The target is a biofilm development regulator of the YmgB/AriR family, from Erwiniaceae.

Target sequence: MPQTRVGPALQNYLDSPDEQYATEAAIIGSIVRKLVATTGHVNNRAIILALVNELESKNNPIHQDVLRNCLQIVVGHTPDENN

Starting nanobody, numbered sequentially along the chain: QVQLVESGGGSVQAGGSLRLSCAASGNTSGILSMGWFRQAPGKEREGVAALTTATGRTYYADSVKGRFTVSLDNAKNTVYLQMNSLKPEDTALYYCAASKIYLGPEILRPDKYAYWGQGTQVTVSA

A model of the two together, with the target as the first chain:
């Protein structure tokens, strides 16, 4: 099985997301599955990179607010490194 | 809490070069943007050069394009500003800044940044 290293805080959120952000949680979940399927490897940094790449693509501008929310969810559930 | 410490400022004659460094420490997870800003006496703080940390994409003020290069060393959490062909107009207090919000086209706007260094003085004499 490909290694899944989504941080525990983010994984706990995705297992039981706020109803207001169900769309964002689904998008984050689909990115996780895509990363596992294509590279065999996922972590919170890879999810952030994928979201930034989506934001910088010249796709539907309506999706930008949703993608920005996704980023803030992932960032907010990424533990700090104090060393 | 993110601590940013700038270094590398100094005095140089016009046409010279300087390299600024900004080391980030503390709570650095989730920093999405880092950049350089400057403030000359009597003027508003302005964006100089910045990058999106995830992609490495760089952005420059028109006044510095072709002369300044911003870069990031992820391993050291350090952003650099290479300043070549310096002009007296580049004289300013240079600040490093960081944000945990994706800024996109607003990455050179100082009001969008939450974390700031103390600044390092750059003086370019004619």
């Amino acid at each position: 099985m490909p290694q899944t290293r989504v941080g525990p805080a983010l994984q706990n959120y995705l297992d039981s997301p706020d109803e207001q952000y169900a769309t964002e949680a689904a998008i984050i979940g689909s990115i996780v599955r895509k990363l596992v399927a294509t590279t065999g490897h996922v972590n919170n940094r890879a999810i952030i990179l994928a979201l930034v790449n989506e934001l910088e693509s010249k796709n539907n501008p309506i999706h930008q607010d949703v993608l920005r929310n996704c980023l803030q969810i992932v960032v907010g559930h990424t533990p700090d490194e104090n060393n | 809490q993110v601590q940013l410490v700038e270094s590398g400022g100094g005095s140089v004659q016009a046409g010279g070069s300087l390299r600024l460094s900004c080391a980030a420490s503390g709570n650095t997870s989730g920093i999405l943007s880092m950049g350089w800003f400057r403030q000359a006496p009597g003027k508003e703080r302005e964006g100089v050069a910045a990058l999106t940390t995830a992609t490495g994409r760089t952005y420059y003020a028109d006044s510095v394009k072709g002369r300044f290069t911003v870069s990031l060393d992820n391993a050291k959490n350090t952003v650099y500003l290479q300043m070549n062909s310096l002009k007296p107009e580049d004289t300013a207090l240079y600040y490093c800044a960081a944000s945990k919000i994706y800024l996109g086209p607003e990455i050179l706007r100082p009001d969008k940044y939450a974390y700031w260094g103390q600044g390092t003085q750059v003086t370019v004499s004619a």

All structures and outcomes here are computed, not measured, with each effect judged by comparing modelled interfaces.

What happens when the nanobody's Ala114, a CDR3 residue with no steady target contact, is mutated to Ser? Predicted binding is essentially unchanged. Ser114 also stays clear of the target, so its added hydroxyl probably has nothing to gain there. The starting nanobody remains the best design so far.

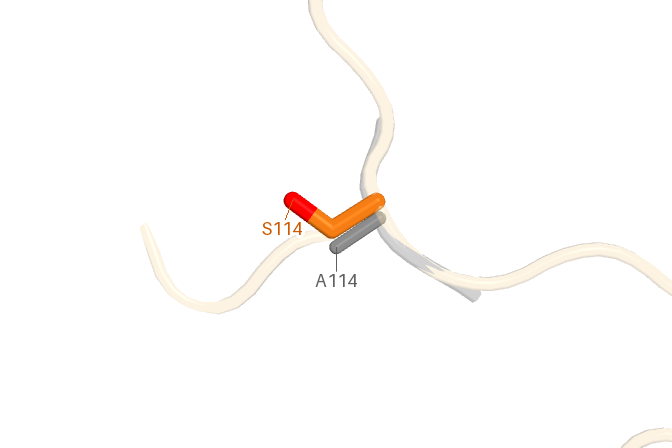
Ala114 to Ser, with no target residue close enough to draw; close-ups show old side chains in gray, new ones in orange and target residues in blue. In every panel, a dashed line is a polar contact in that particular model; the text follows the consensus of the predictions, so the two can differ.

How does the nanobody respond to Asn27 to Gln in CDR1 together with Thr55 to Val in CDR2? Asn27 rests against target Asp80, and Thr55 against target Val52. The pair is predicted to be severely damaging and is dropped. The model cannot place this variant reliably, so neither the longer amide nor the lost hydroxyl can be singled out.

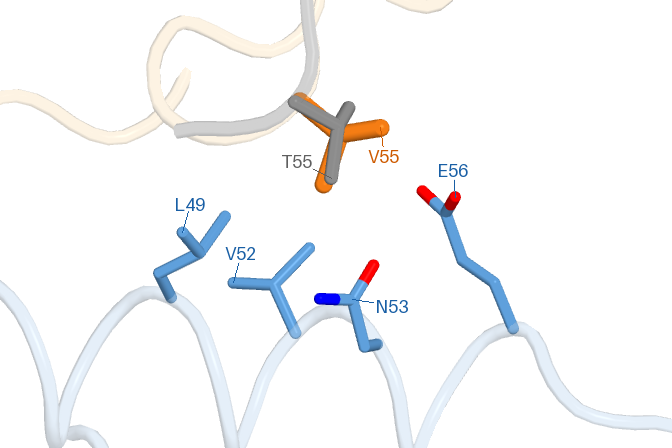
Thr55 to Val, with target Leu49, Val52, Asn53 and Glu56.

What about Asn27 to Asp, Leu32 to Val and Ile101 to Phe? In CDR1, Asn27 meets target Asp80 and Leu32 lies against target Val75, while Ile101 in CDR3 grazes target Gln72. Predicted binding is greatly reduced, and no dependable pose emerges. Asp27 might repel the target's aspartate, and the shorter Val32 might lose hydrophobic contact, but these untested explanations leave room for an effect of Phe101.

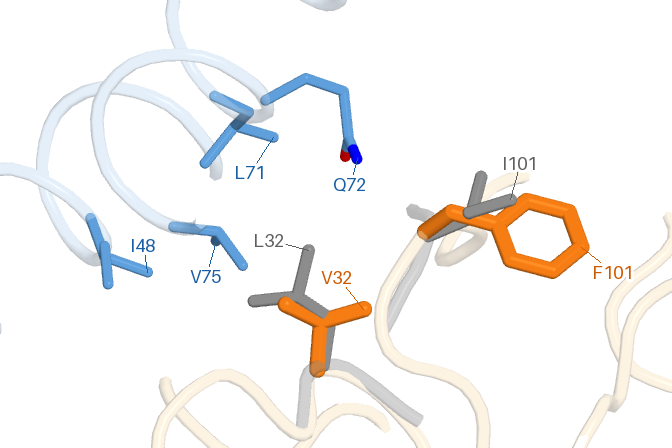
Leu32 to Val and Ile101 to Phe, laid onto the earlier design's pose, with target Ile48, Leu71, Gln72 and Val75.

What follows from Tyr102 to Gln alone? This CDR3 tyrosine nestles against target Val52, Leu55, Glu56, Arg68 and Leu71, hydrogen bonding to Glu56 and, through its backbone, to Arg68. The mutation is computed to be highly unfavorable, and the nanobody's position becomes uncertain. Glutamine can form hydrogen bonds, but it probably cannot replace the broad aromatic surface that covers this partly hydrophobic patch.

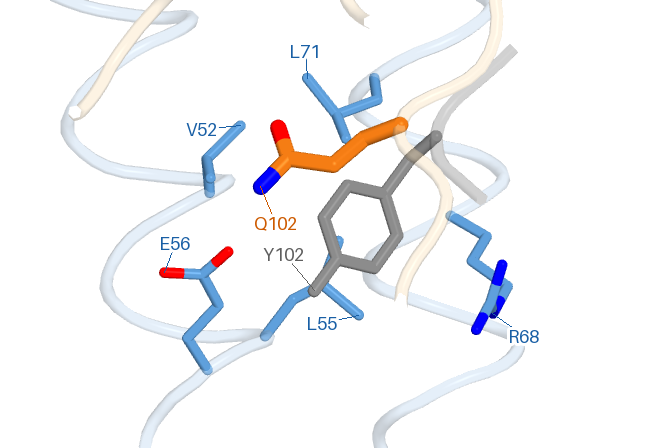
Tyr102 to Gln, laid onto the earlier design's pose, with target Val52, Leu55, Glu56, Arg68 and Leu71.

How does CDR1 take Ser29 to Asp, Gly30 to Leu and Leu32 to Ala? Ser29 hydrogen bonds to the backbone of target Pro79, Gly30 brushes target Val75, and Leu32 sits against that same valine. Predicted binding is sharply reduced, with no trustworthy pose. An acid near the target's acidic loop and a much smaller side chain at position 32 are both plausible causes, though the three mutations cannot be separated.

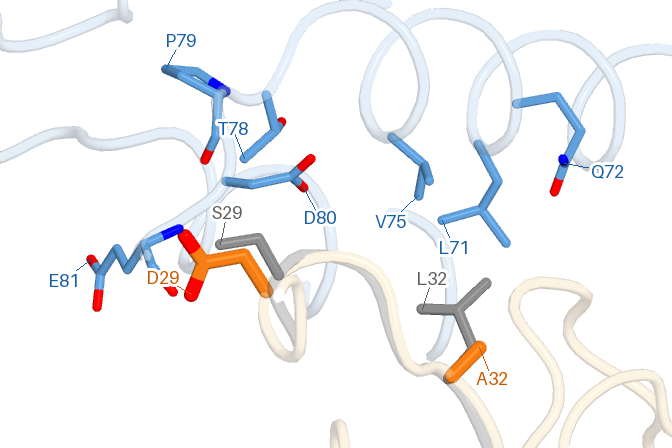
Ser29 to Asp and Leu32 to Ala, laid onto the earlier design's pose, with target Leu71, Gln72, Val75 and Thr78 through Glu81.

Suppose Ser29 goes to Thr, Thr52 to Asn and Arg57 to Ser? Ser29 bonds to the target's Pro79 backbone. In CDR2, Thr52 lightly touches target Val52 and Glu56, and Arg57 just reaches Glu56. This set is predicted to be very damaging and yields no reliable placement. Losing a positive charge near the glutamate may contribute, but the modest original contacts do little to explain so large a drop.

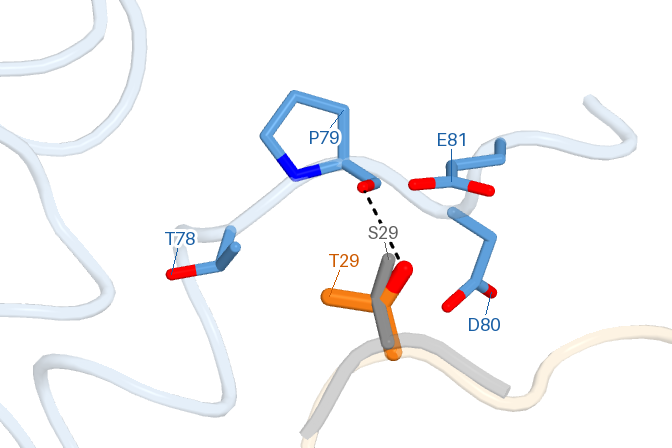
Ser29 to Thr, with target Thr78, Pro79, Asp80 and Glu81.

What is the effect of Thr52 to Tyr with Ile101 to Tyr? Both nanobody residues make only glancing contact, Thr52 with target Val52 and Glu56, and Ile101 with target Gln72. The combination is computed to be strongly unfavorable, and the model finds no convincing pose. Either ring could crowd the interface or disturb its own loop, since a light contact need not mean spare room.

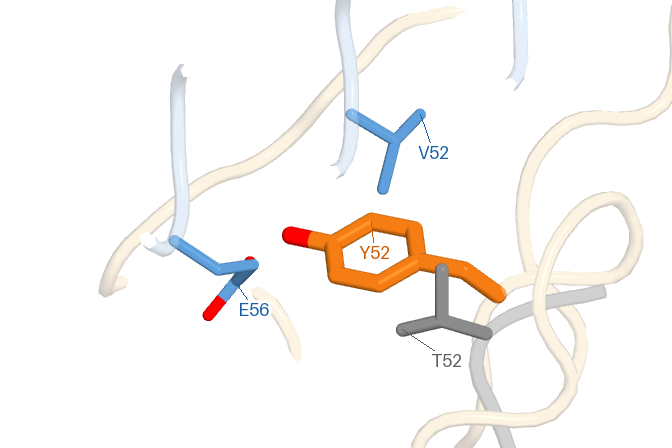
Thr52 to Tyr, with target Val52 and Glu56.

Where do Ser29 to Glu, Arg57 to Asn and Tyr102 to Asn lead? Ser29 bonds to the target's Pro79 backbone, Arg57 skims target Glu56, and Tyr102 covers the patch around target Leu55 and Leu71. Predicted binding is heavily reduced, leaving the pose unresolved. Given the earlier result with Gln102, losing the ring may be enough, although the two charge changes could add to the cost.

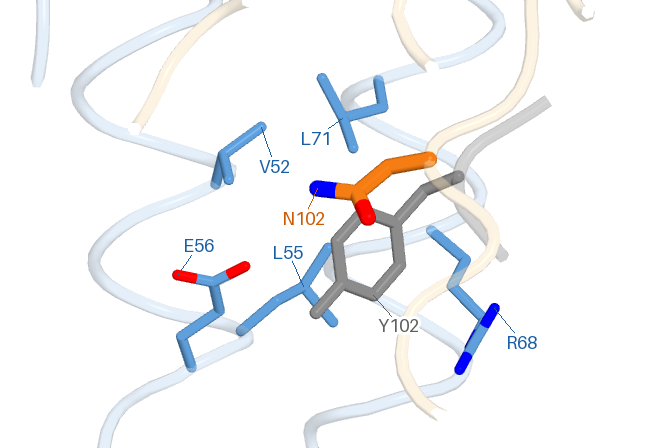
Tyr102 to Asn, laid onto the earlier design's pose, with target Val52, Leu55, Glu56, Arg68 and Leu71.

What if the round combines Gly30 to Asn, Lys100 to Thr and Ile101 to Ala? Gly30 brushes target Val75, Lys100 in CDR3 brushes Gln72 and Val75, and Ile101 grazes Gln72. Together they are predicted to be seriously damaging, with no secure placement on the target. Such faint contacts do not explain the result, though these residues may help shape their loops.

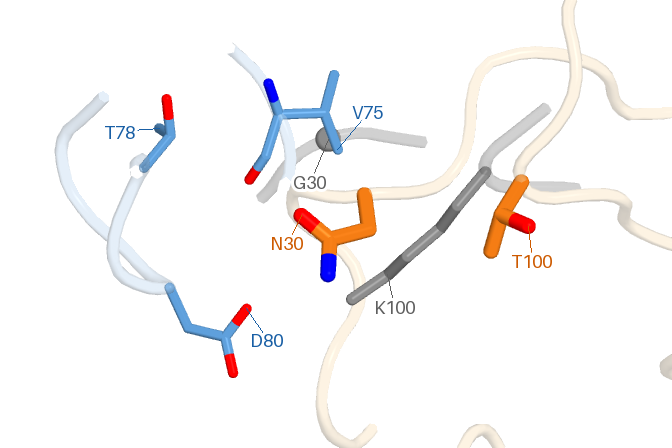
Gly30 to Asn and Lys100 to Thr, with target Val75, Thr78 and Asp80.

How does Lys100 to Ser fare by itself? The lysine has only marginal contact with target Gln72 and Val75. Predicted binding is reduced, so Lys100 stays. Ser100 makes a backbone hydrogen bond to Gln72, but that bond needs no particular side chain. The lysine's length, or its charge near an acidic stretch of the target, may be what is missed.

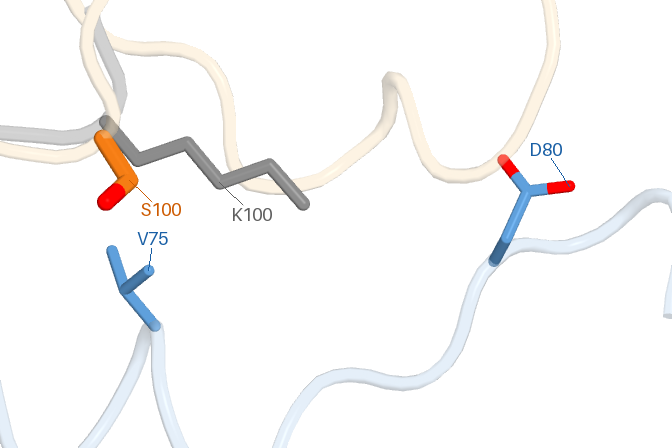
Lys100 to Ser, with target Val75 and Asp80.

What comes of Gly26 to Asn and Gly30 to Gln, both in CDR1? Gly26 has no steady target contact, and Gly30 only brushes target Val75. Predicted binding is improved, making this the best design so far. Gln30 lies against Val75 and hydrogen bonds to the target backbone at Val75 and Thr78. Asn26 grazes target Asp80 and Asn82, and the nanobody's Asn27 gains a backbone hydrogen bond to Asp80. Glutamine seems to have the reach and polar tip to engage the end of the target helix, although the credit belongs to the pair.

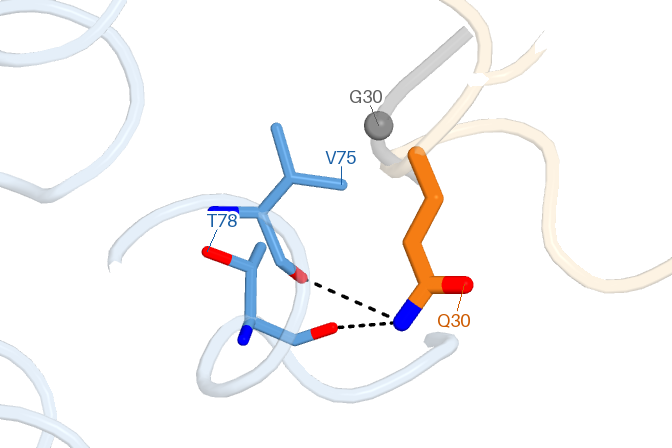
Gly30 to Gln, with target Val75 and Thr78.

With those mutations carried forward, what does Ala54 to Glu do? This CDR2 alanine sits against target Leu49 and Val52. It is computed to be very unfavorable and is discarded. Glu54 forms a salt bridge with target Arg45 and contacts Ile48 and Leu49, but Gln30 loses its bond to the target's Val75 backbone and Tyr102 its backbone bond to target Arg68. Fitting a larger, charged residue onto this hydrophobic surface probably shifts the nanobody, costing more than the salt bridge returns.

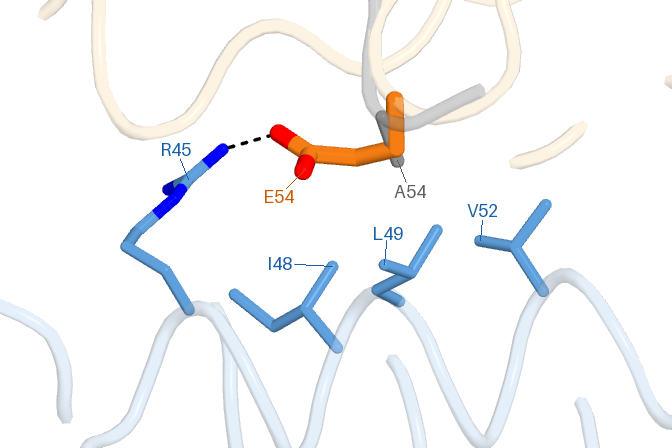
Ala54 to Glu, with target Arg45, Ile48, Leu49 and Val52.

And Asn26 to Tyr paired with Tyr102 to Ser? Asn26 skims target Asp80 and Asn82, while Tyr102 spans target Val52, Leu55, Glu56, Arg68 and Leu71. Predicted binding is drastically reduced, and no reliable pose remains. This fits the other replacements of Tyr102, all smaller and lacking its ring, but the effect of Tyr26 is unknown.

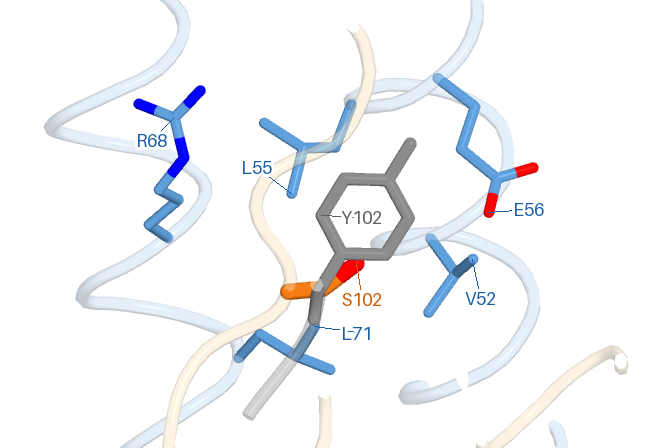
Tyr102 to Ser, with target Val52, Leu55, Glu56, Arg68 and Leu71.

What does Leu32 to Gln change? In the best design so far, the leucine contacts both Leu71 and Val75 of the target. This single mutation is predicted to be highly damaging. Gln32 still lies against Val75 but loses Leu71. The side chains are similar in size, so the likely problem is a polar amide on a surface that suits hydrocarbon.

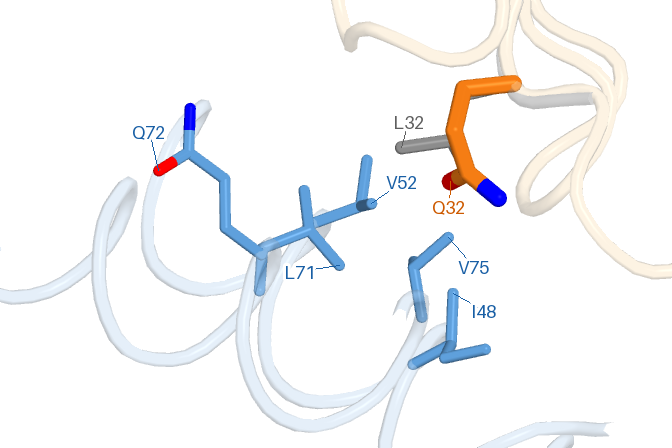
Leu32 to Gln, with target Ile48, Val52, Leu71, Gln72 and Val75.

How does Ser29 to Lys play out? The serine hydrogen bonds to the backbone of target Pro79. The mutation is predicted to be advantageous, and Lys29 joins the best design so far. It gives up that bond and only lightly touches target Thr78, Pro79 and Asp80, so direct contacts do not explain the gain. Attraction to the acidic Asp80 and Glu81 is a reasonable inference, consistent with the poor showing of the sets containing Asp29 or Glu29.

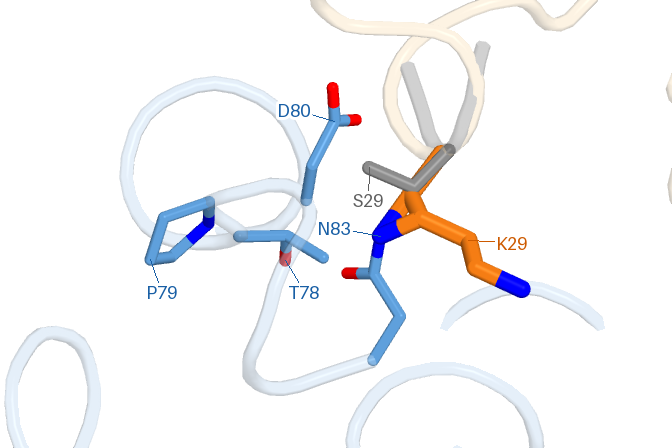
Ser29 to Lys, with target Thr78, Pro79, Asp80 and Asn83.

What happens with Arg57 to Lys, where the arginine just reaches target Glu56? The swap is predicted to be tolerated, with no clear gain, so Arg57 is kept. Lys57 makes the same faint contact, and preserving the positive charge probably leaves this edge of the interface much as it was.

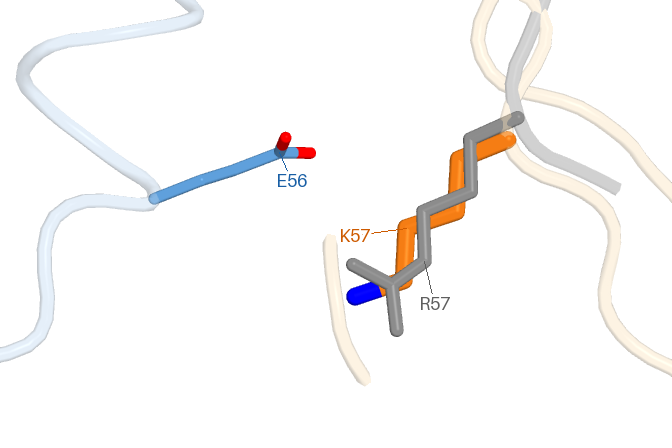
Arg57 to Lys, with target Glu56.

What results from Thr28 to Ser, Leu32 to Phe and Thr52 to Ile? Thr28 in CDR1 makes a backbone hydrogen bond to target Asp80, Leu32 rests on target Leu71 and Val75, and Thr52 grazes target Val52. The trio is computed to be strongly unfavorable and cannot be placed with confidence. Phe32 may be hydrophobic enough yet poorly shaped for the site, though Ser28 or Ile52 could also be responsible.

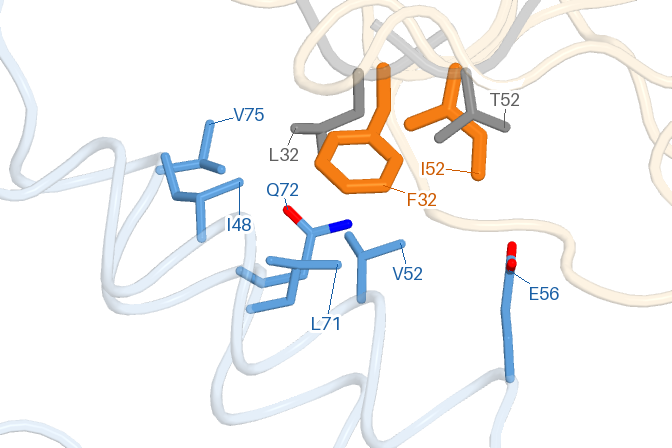
Leu32 to Phe and Thr52 to Ile, with target Ile48, Val52, Glu56, Leu71, Gln72 and Val75.

What about Lys29 to Ser, Gln30 to Ala and Lys112 to Asp? Lys29 skims target Thr78 through Asp80, Gln30 contacts target Val75 and bonds to the backbone there and at Thr78, and Lys112 in CDR3 has no steady contact. Predicted binding is greatly reduced. Ser29 brushes target Ile48, Thr78 and Pro79, Ala30 only grazes Val75, and Asp112 stays away. Losing the glutamine's bonds and the charge at position 29 probably matters, although a distant effect of Asp112 is possible.

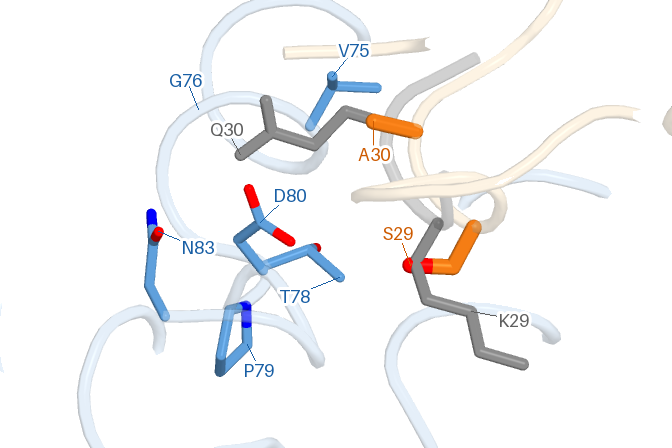
Lys29 to Ser and Gln30 to Ala, with target Val75, Gly76, Thr78, Pro79, Asp80 and Asn83.

How do Thr28 to Val, Thr52 to Leu and Arg57 to Lys act together? Thr28 bonds through its backbone to target Asp80, Thr52 grazes target Val52, and Arg57 skims target Glu56. The set is computed to be favorable and is kept. Val28 retains the backbone bond, while Glu56 now has Leu52 against it, a salt bridge from Lys57 and a hydrogen bond from the nanobody's Tyr59. The nanobody's Thr55 and Tyr102 lose contact with target Val52. CDR2 appears to settle around the glutamate, and since Lys57 alone made little difference, the gain probably needs one or both of its partners.

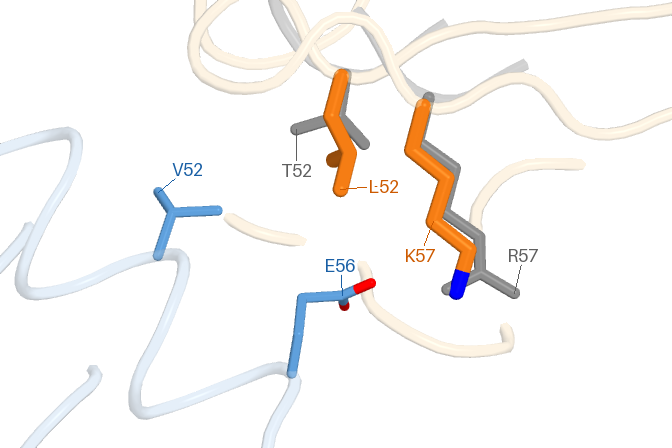
Thr52 to Leu and Arg57 to Lys, with target Val52 and Glu56.

That variant is the best overall, carrying Asn26, Val28, Lys29, Gln30, Leu52 and Lys57. Its predicted binding is greatly improved over the start, and its interface is modelled with confidence.

Final sequence: QVQLVESGGGSVQAGGSLRLSCAASNNVKQILSMGWFRQAPGKEREGVAALLTATGKTYYADSVKGRFTVSLDNAKNTVYLQMNSLKPEDTALYYCAASKIYLGPEILRPDKYAYWGQGTQVTVSA

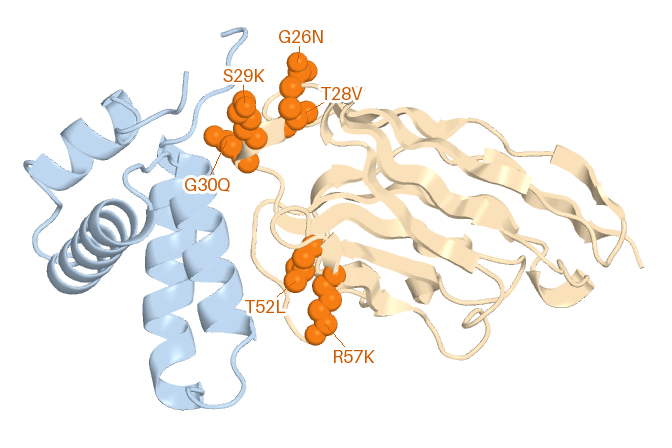
The final complex, with the target pale blue, the nanobody pale orange and side chains that differ from the start as orange spheres.

On the target's helices, the predictions favor an aromatic Tyr102 over target Leu55, Glu56, Arg68 and Leu71, a hydrophobic Leu32 against target Leu71 and Val75, and a small, nonpolar Ala54 on target Leu49 and Val52. They also favor keeping Lys100 near target Gln72, and surrounding target Glu56 with Leu52, a positive Lys57 and the hydroxyl of Tyr59.

Along the target's acidic loop, they favor a long polar Gln30 reaching the backbone of Val75 and Thr78, backbone bonds from nanobody positions 27 and 28 to Asp80, and a positive Lys29, which forms a salt bridge with target Glu81 in the final model.

They argue against losing the ring at nanobody position 102, putting a polar amide at 32, placing glutamate at 54 or shortening Lys100 to serine. Acids in CDR1 and bulky rings at 32, 52 or 101 also look risky, though these appear only alongside other mutations.